Designing a minibinder against a Dialister micraerophilus helix-turn-helix protein

The target is a DNA-binding helix-turn-helix protein from Dialister micraerophilus, or possibly one domain of it.

Target sequence: MELREIVQHYQDVNRVSQVEIGRRTGLSKEYISKLLRGCYREKISIATLKKLSRGLGVPIEEIIKSVVDNKEETDILLKDRMLDHHRVYTIYEACSDLNDKEVALVIEYAHKLRDKKHGK

Starting binder sequence: SSELIIALVKVEDAVEELEKSDGDVTDEQLDQIVQLLKDFYKEAGNDPDVIDEVGEILRKGGVRDSQLIALGVQILVMMAIAKYRKQQ

The two are predicted to dock like this:
């Protein structure tokens, strides 16, 4: 079932306006209107999918399956995730040449420094 | 791949719970986050076995602070996403 159809079904069953769906999900009426027309690709984010899941009472897995059909949609969501976590992204860039185990050692070292500051 | 995004969301939900906590994670919580991150690594085409080694480094180092674990997990997730996107 496509995302548009999920939202349309919710609207039909609950007899609610696009404005009311926007209120229940925390999304603008304009965005809900685009969703119902199938025009959501360029502004989709994981945060938006979570809002839809919570507001419509639909499992997040079903929402994700309704939008992620190909590599392009996967990449849009992954890119948005990278940009949305700006503070963590800055730390990631500082560690960009490290392997996974070295990152763990950096975290361990931060832990040891934190313990030293607190008198242990 | 919807499986990749689903696995990502599960890791992120676990991270959110850690960030809300002000205490140490239990061994059970650490085991859970390690497993979720392994599942995500597998879906992203990365080696999930390396995450077991990461977990052991943290255990042996006594790292239990929920904020530091959440930070480490987020860095590793970003590394896996960056690798995945370069291979596409």
């Amino acid at each position: 079932m496509e995302l548009r159809e999920i939202v349309q079904h919710y609207q039909d069953v609950n007899r609610v306006s696009q404005v009311e769906i926007g209120r229940r999900t925390g999304l603008s009426k304009e965005y809900i209107s685009k969703l119902l027309r199938g025009c959501y690709r360029e502004k989709i984010s994981i945060a938006t999918l979570k809002k839809l899941s919570r507001g419509l009472g639909v499992p997040i897995e079903e929402i994700i399956k309704s939008v992620v059909d190909n590599k392009e949609e996967t990449d849009i969501l992954l890119k948005d995730r990278m940009l949305d976590h700006h503070r963590v992204y800055t730390i990631y860039e500082a560690c960009s040449d490290l392997n996974d185990k070295e990152v763990a050692l950096v975290i361990e070292y931060a832990h040891k420094l934190r313990d030293k500051k607190h008198g242990k | 791949s919807s499986e990749l995004i689903i696995a990502l969301v599960k890791v992120e939900d676990a991270v959110e719970e850690l960030e809300k906590s002000d205490g140490d994670v239990t061994d059970e919580q650490l085991d859970q986050i390690v497993q979720l991150l392994k599942d995500f690594y597998k879906e992203a085409g990365n080696d999930p076995d390396v995450i077991d080694e990461v977990g052991e480094i943290l255990r042996k180092g006594g790292v239990r602070d929920s904020q530091l674990i959440a930070l480490g997990v987020q860095i590793l997730v970003m590394m896996a996403i960056a690798k995945y996107r370069k291979q596409q």

All structures and binding changes described here are computed predictions, not experimental observations.

We begin with V11I/I51M. Neither Val11, in the binder's helix 1, nor Ile51, in helix 3, has a steady target contact. Carrying these mutations, the complex is predicted to be about as stable as with the starting design, which remains the running best. Met51 reaches target Asp100, apparently to little effect.

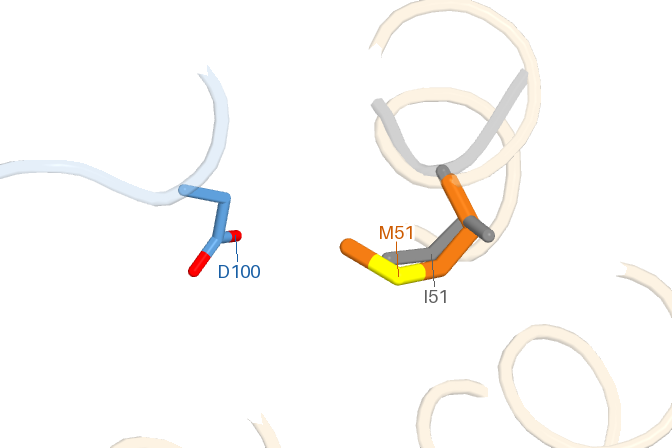
I51M is shown beside target Asp100, with the old side chain gray, the new one orange and the target residue blue. The close-ups each come from a single predicted structure, whose polar contacts are dashed; the text follows the consensus of the predictions, so the two can differ.

Q74N shortens Gln74, which rests against target Val88 from helix 4. The predicted verdict is an equivalent binder. Asn74 keeps that contact and adds a hydrogen bond to target Arg81, which may merely replace bonds to water. The mutation is not kept.

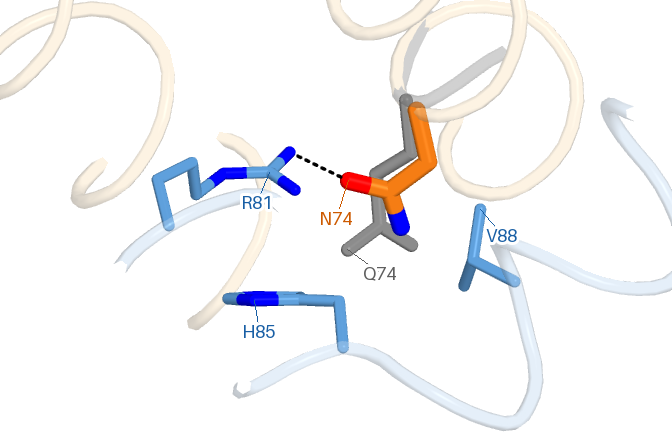
Q74N is shown with target Arg81, His85 and Val88.

Q74K/M79R changes the same glutamine along with Met79, a helix 4 residue lying against target Tyr92, Asn99 and Val103. In this variant the modelled interaction is preserved, and the running best stands. Lys74 still touches Val88, while Arg79 keeps the methionine's contacts and bonds to target Asp100 and the Leu98 backbone. Both mutations could be neutral, or their effects could cancel.

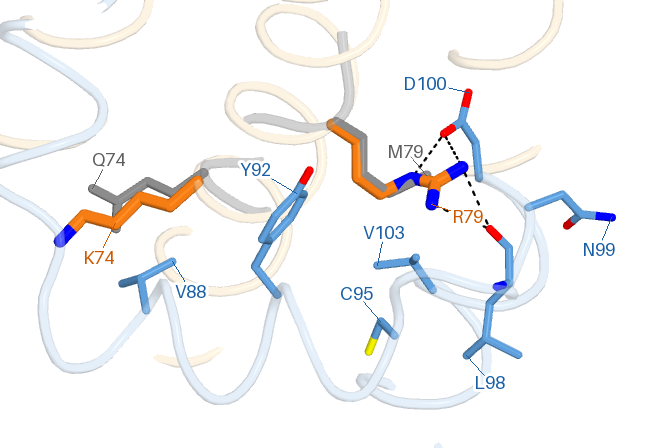
Q74K/M79R is shown with target residues including Val88, Tyr92, Leu98 and Asp100.

I81L alters Ile81 in helix 4, which packs against target Leu78 and Met82. With this mutation, the computed complex is less stable than the running best. Leucine touches the same partners, so the contacts do not explain the loss, though its different branching may fit less well.

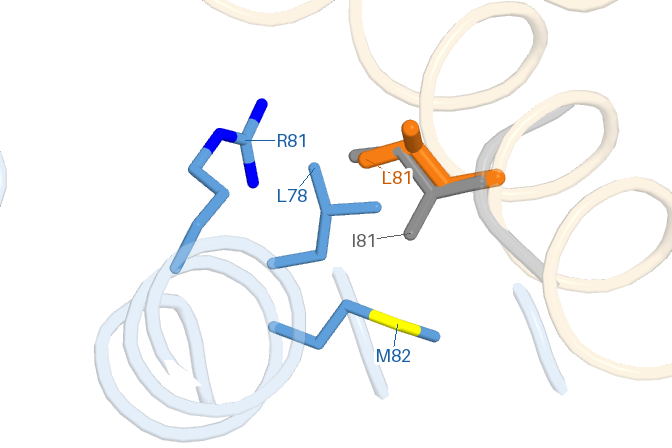
I81L is shown with target Leu78, Arg81 and Met82.

V9I/V50K replaces Val9 in helix 1, touching target Ile64, and Val50 in helix 3, touching target Asp100. The prediction is an equivalent binder, and neither mutation is kept. Ile9 also reaches target Ile46 and Ile60, and Lys50 lies against Asp100 without a salt bridge. Extra contacts need not improve a design.

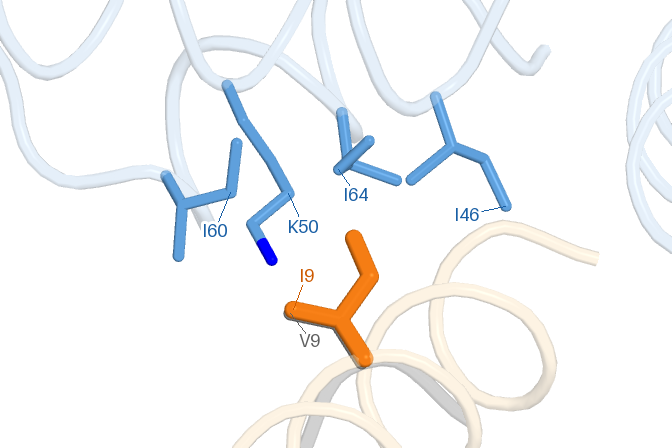
V9I is shown with target Ile46, Lys50, Ile60 and Ile64.

M79R now comes alone, replacing the methionine beside target Tyr92, Asn99 and Val103. The predicted interaction is strengthened, and this becomes the running best. Arg79 retains that packing, forms a salt bridge with target Asp100 and hydrogen-bonds to the backbone of target Cys95 and Leu98. Its long stem probably stands in for methionine while its charged tip satisfies nearby oxygens. Q74K therefore seems to have offset this benefit earlier.

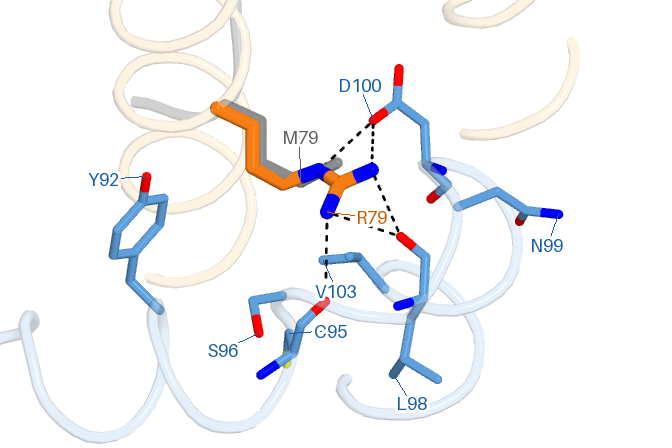
M79R is shown with target residues including Tyr92, Cys95, Leu98 and Asp100.

V50T/L71Y/K83R changes Val50, against target Asp100, and two helix 4 residues: Leu71, against target Val88 and Ile107, and Lys83, which only grazes Asp100. Carrying all three, the modelled complex is more stable and becomes the running best. Arg83 forms a salt bridge with Asp100, Tyr71 covers target Val88 and Ile91, and Thr50 makes only faint contact. Charge pairing and aromatic packing are both plausible causes, but neither is isolated.

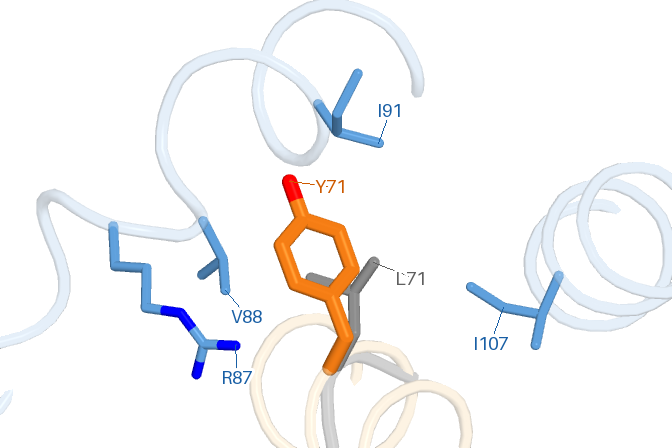
L71Y is shown with target Arg87, Val88, Ile91 and Ile107.

R85Q replaces Arg85, late in helix 4, which pairs with target Asp75 and lies along target Leu78 and the like-charged Lys79. The computed verdict is an impaired binder. Gln85 keeps only the Leu78 contact, suggesting that the salt bridge and packing outweigh any repulsion from the lysine.

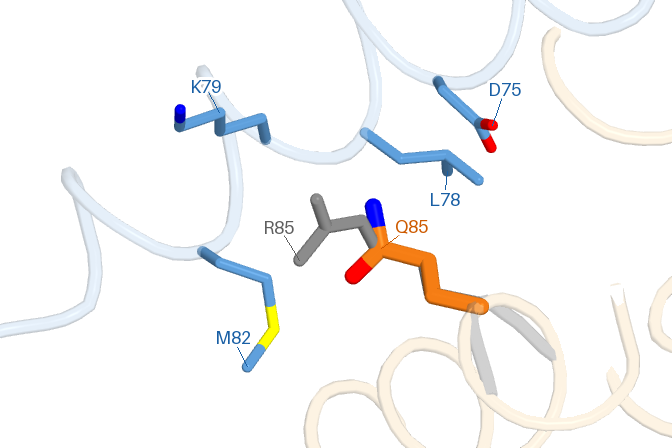
R85Q is shown with target Asp75, Leu78, Lys79 and Met82.

E19D/Y41D/L76K spans three helices. Binder Glu19 pairs with target Arg87, binder Tyr41 hydrogen-bonds to target Asp100, and binder Leu76 touches target Asp100 and Val103. In this variant the predicted interaction is greatly weakened. Neither new aspartate holds a steady contact, and Lys76 gains a salt bridge to Asp100 but leaves Val103. The new pair probably cannot repay these losses, though the blame cannot be divided.

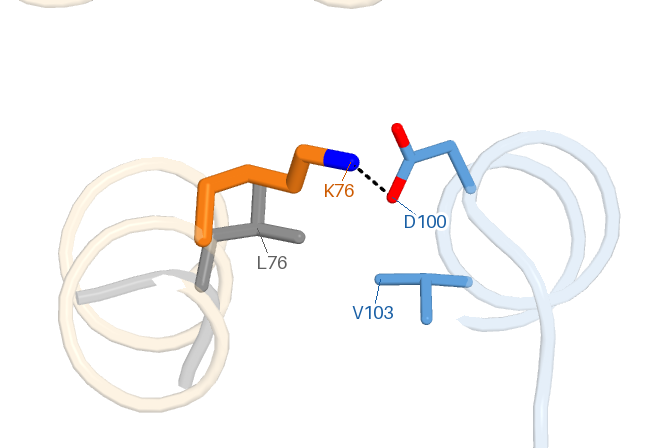
L76K is shown with target Asp100 and Val103.

S2K lengthens Ser2, which meets target Lys65 and Val68 at the start of helix 1. Carrying S2K, the complex is predicted to be less stable than the running best. Lys2 keeps both contacts and pairs with target Asp69, but binder Ile5 and Val9 lose target Ile46. The larger side chain may nudge the helix out of position.

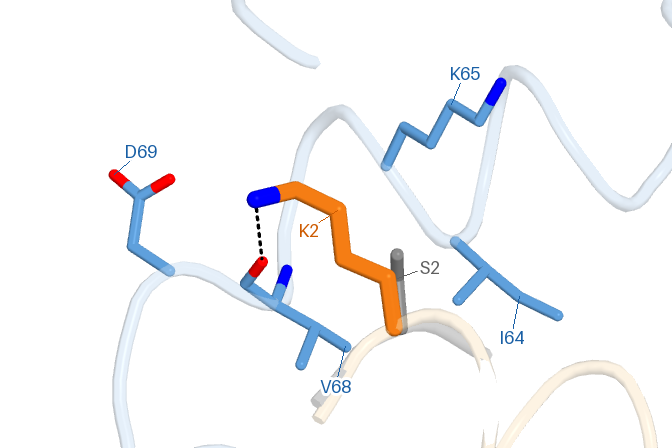
S2K is shown with target Ile64, Lys65, Val68 and Asp69.

E12P/R83K changes Glu12 in helix 1, salt-bridged to target Arg81, and binder Arg83, salt-bridged to target Asp100. The prediction is a severely impaired binder. Both bridges disappear: Pro12 merely rests on Arg81, and Lys83 has no steady contact. Proline, which lacks a backbone amide hydrogen, may also distort the helix.

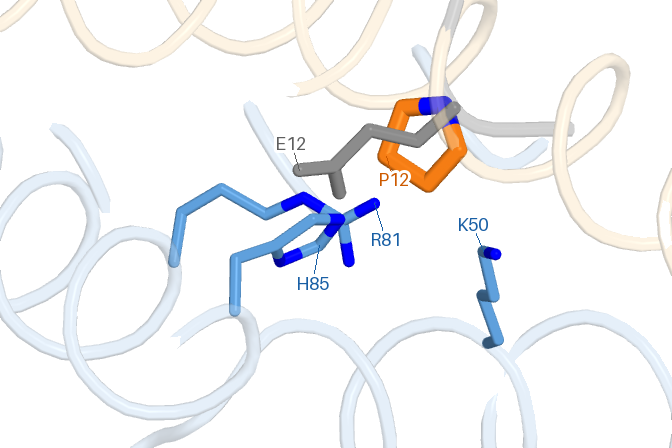
E12P is shown with target Lys50, Arg81 and His85.

I57T replaces Ile57 in helix 3, which lies across target Lys101, Ala104 and Leu105. Here the modelled interaction is weakened. Thr57 loses Lys101, and binder Glu53 loses its salt bridge to that lysine. A smaller, more polar side chain probably covers this patch less well.

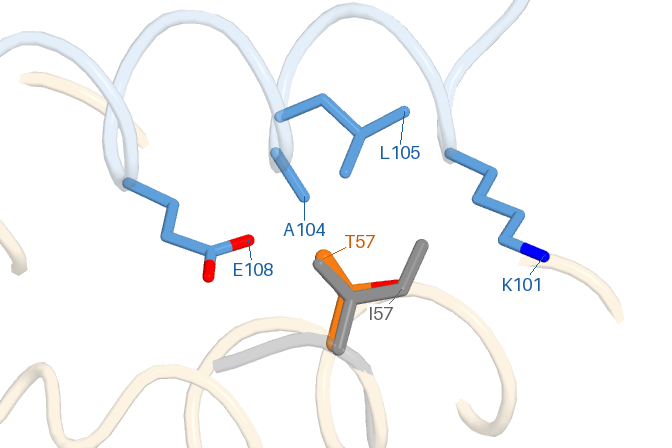
I57T is shown with target Lys101, Ala104, Leu105 and Glu108.

E12D/G72L shortens the glutamate paired with target Arg81 and adds a side chain at Gly72, where helix 4 just brushes target Ile107. With both mutations, the computed complex is more stable and becomes the running best. Asp12 keeps the salt bridge, while Leu72 packs against target Val103, Ala104 and Ile107. Filling space over this nonpolar patch is the likelier cause, although neither mutation is tested alone.

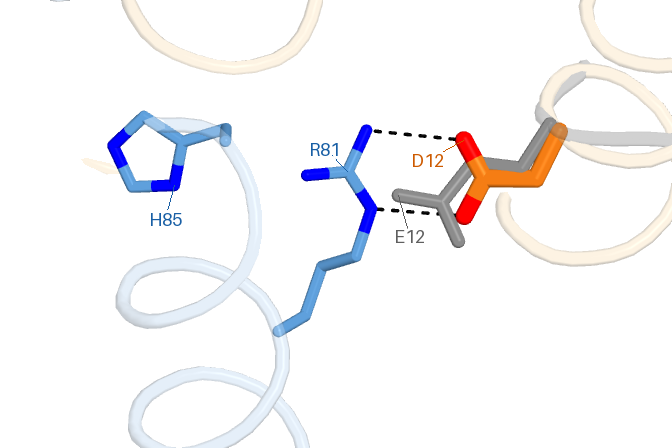
E12D is shown with target Arg81 and His85.

Q74E/I81M revisits binder Gln74, on target Val88, and binder Ile81, on target Leu78 and Met82. The predicted verdict is an equivalent binder, so the running best stays. Both keep their partners and add target Arg81, Glu74 through a salt bridge and Met81 through packing. The additions may be worth little, or one mutation may offset the other.

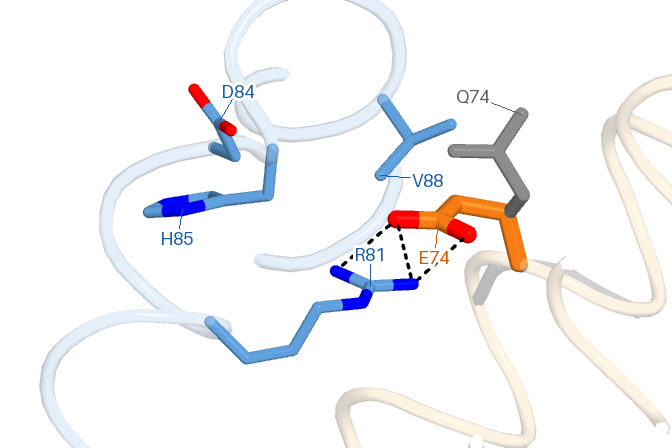
Q74E is shown with target Arg81, Asp84, His85 and Val88.

M78L/I81G/R83H lies wholly in helix 4. Binder Met78 touches target Met82, His85 and Tyr92, binder Ile81 touches target Leu78 and Met82, and binder Arg83 pairs with target Asp100. In this variant the computed interaction is much weaker. The new leucine keeps the methionine's partners, but Gly81 hardly reaches the target and His83 has no steady contact. Lost packing, lost charge pairing and glycine's flexibility could all contribute.

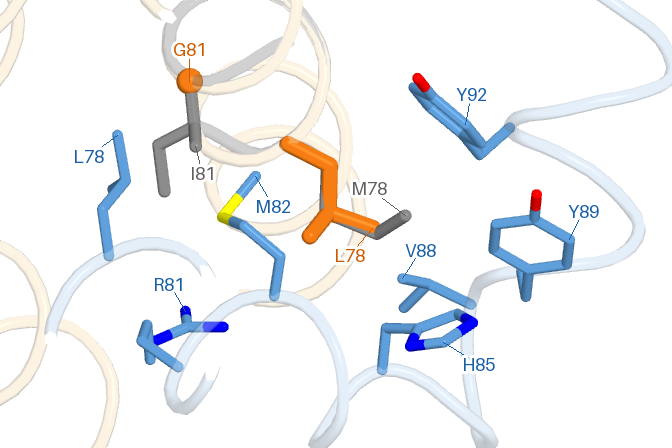
M78L/I81G is shown with target residues including Leu78, Met82, His85 and Tyr92.

V63D/M78L/R79Y changes Val63, a binder loop residue against target Glu108 and His111, along with binder Met78, on target Met82, His85 and Tyr92, and binder Arg79, paired with target Asp100. Carrying these mutations, the modelled complex is far less stable than the running best. Asp63 sits near the like-charged target Asp115, the leucine trades His85 and Tyr92 for target Val88, and Tyr79 makes hydrogen bonds but no salt bridge. Binder Tyr41 also leaves Asp100. Poorer charge matching is plausibly part of the cause.

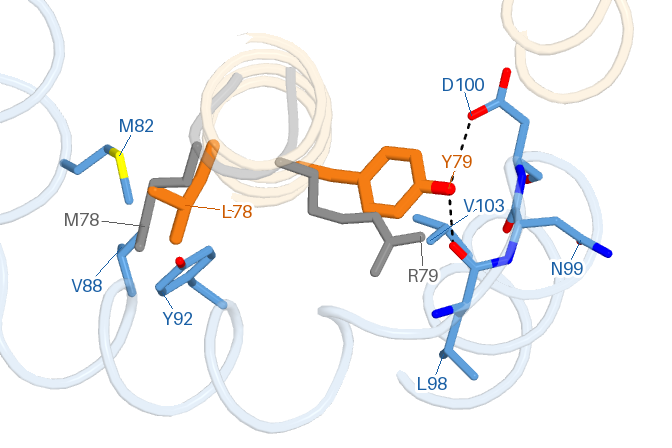
M78L/R79Y is shown with target residues including Met82, Val88, Tyr92 and Asp100.

L4R/Y71F/I81L alters Leu4 in helix 1, which skims target Thr74 and Leu78, binder Tyr71, on target Val88, Ile91 and Ile107, and binder Ile81, on target Leu78 and Met82. The prediction is a severely impaired binder. It cannot be placed reliably on the target, so its new contacts are unknown. I81L was unfavorable alone and may contribute again.

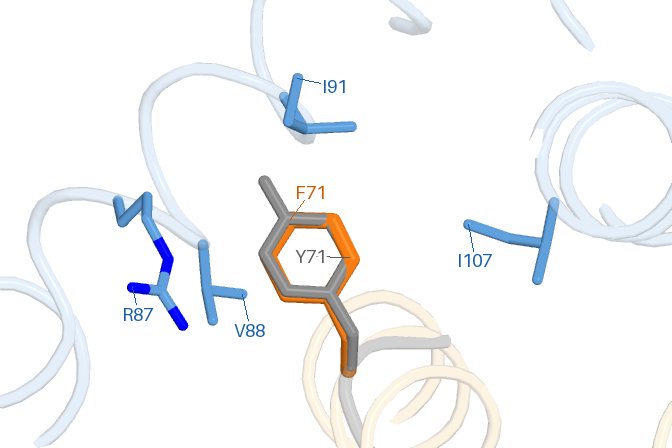
Y71F is shown with target Arg87, Val88, Ile91 and Ile107.

L8E puts a charge at Leu8, which leans on target Arg81 from helix 1. In this variant the predicted interaction is weakened. Glu8 forms a salt bridge with Arg81 and a hydrogen bond to target His85, but binder Asp12 loses its packing on Arg81 and binder Ile5 leaves target Ile46. The two acids may compete for one arginine, and partly burying a charge is likely costly.

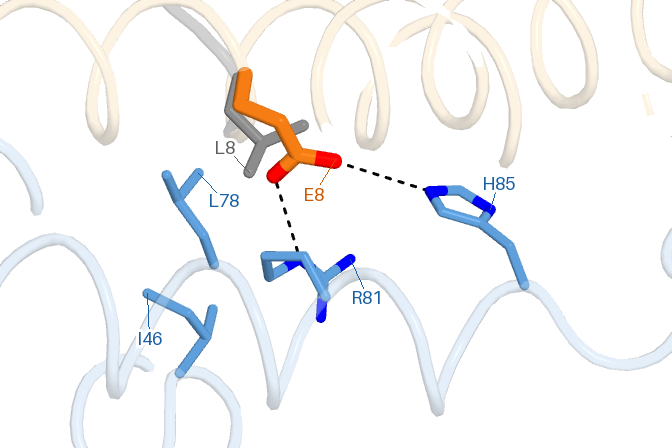
L8E is shown with target Ile46, Leu78, Arg81 and His85.

The best design overall carries E12D/V50T/L71Y/G72L/M79R/K83R. It is predicted to bind far better than the starting design, with a confidently modelled interface.

Final binder sequence: SSELIIALVKVDDAVEELEKSDGDVTDEQLDQIVQLLKDFYKEAGNDPDTIDEVGEILRKGGVRDSQLIAYLVQILVMRAIARYRKQQ

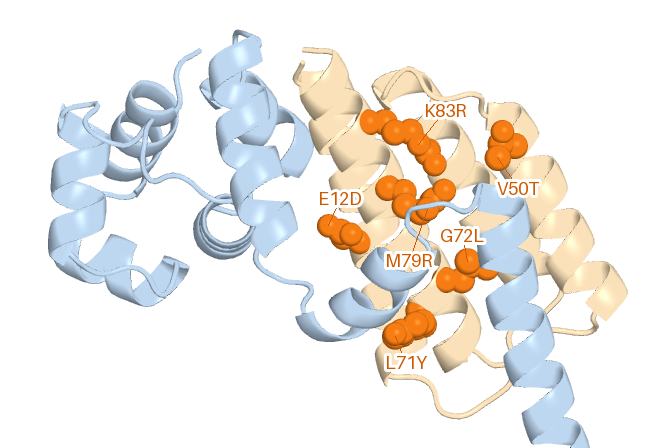
The final complex is shown with the target pale blue, the binder pale orange and the side chains that differ from the start as orange spheres.

The predictions favor a binder that surrounds target Asp100 with complementary partners: arginines at positions 79 and 83, and a hydrogen-bonding tyrosine at 41. Arg79 has the clearest support, since it helps on its own. They also favor keeping binder Arg85 opposite target Asp75, and an acid at position 12 opposite target Arg81.

Around these charges, the favored design packs substantial side chains against the target's helices. Binder Ile57 and Leu72 cover the surface around target Ala104, binder Tyr71 and Ile75 cover target Val88 and Ile91, and binder Met78 and Ile81 meet target Met82. In helix 1, Ile5 and Ile6 rest on target Ile64, and serine is preferred to lysine at position 2.

The predictions argue against threonine at binder position 57, leucine at 81 and glutamate at 8. Less certainly, because these came with other mutations, they disfavor proline at 12, glycine at 81, lysine at 76 and an acid at 63. Above all, they discourage adding a salt bridge at the expense of the packing that a position already supports.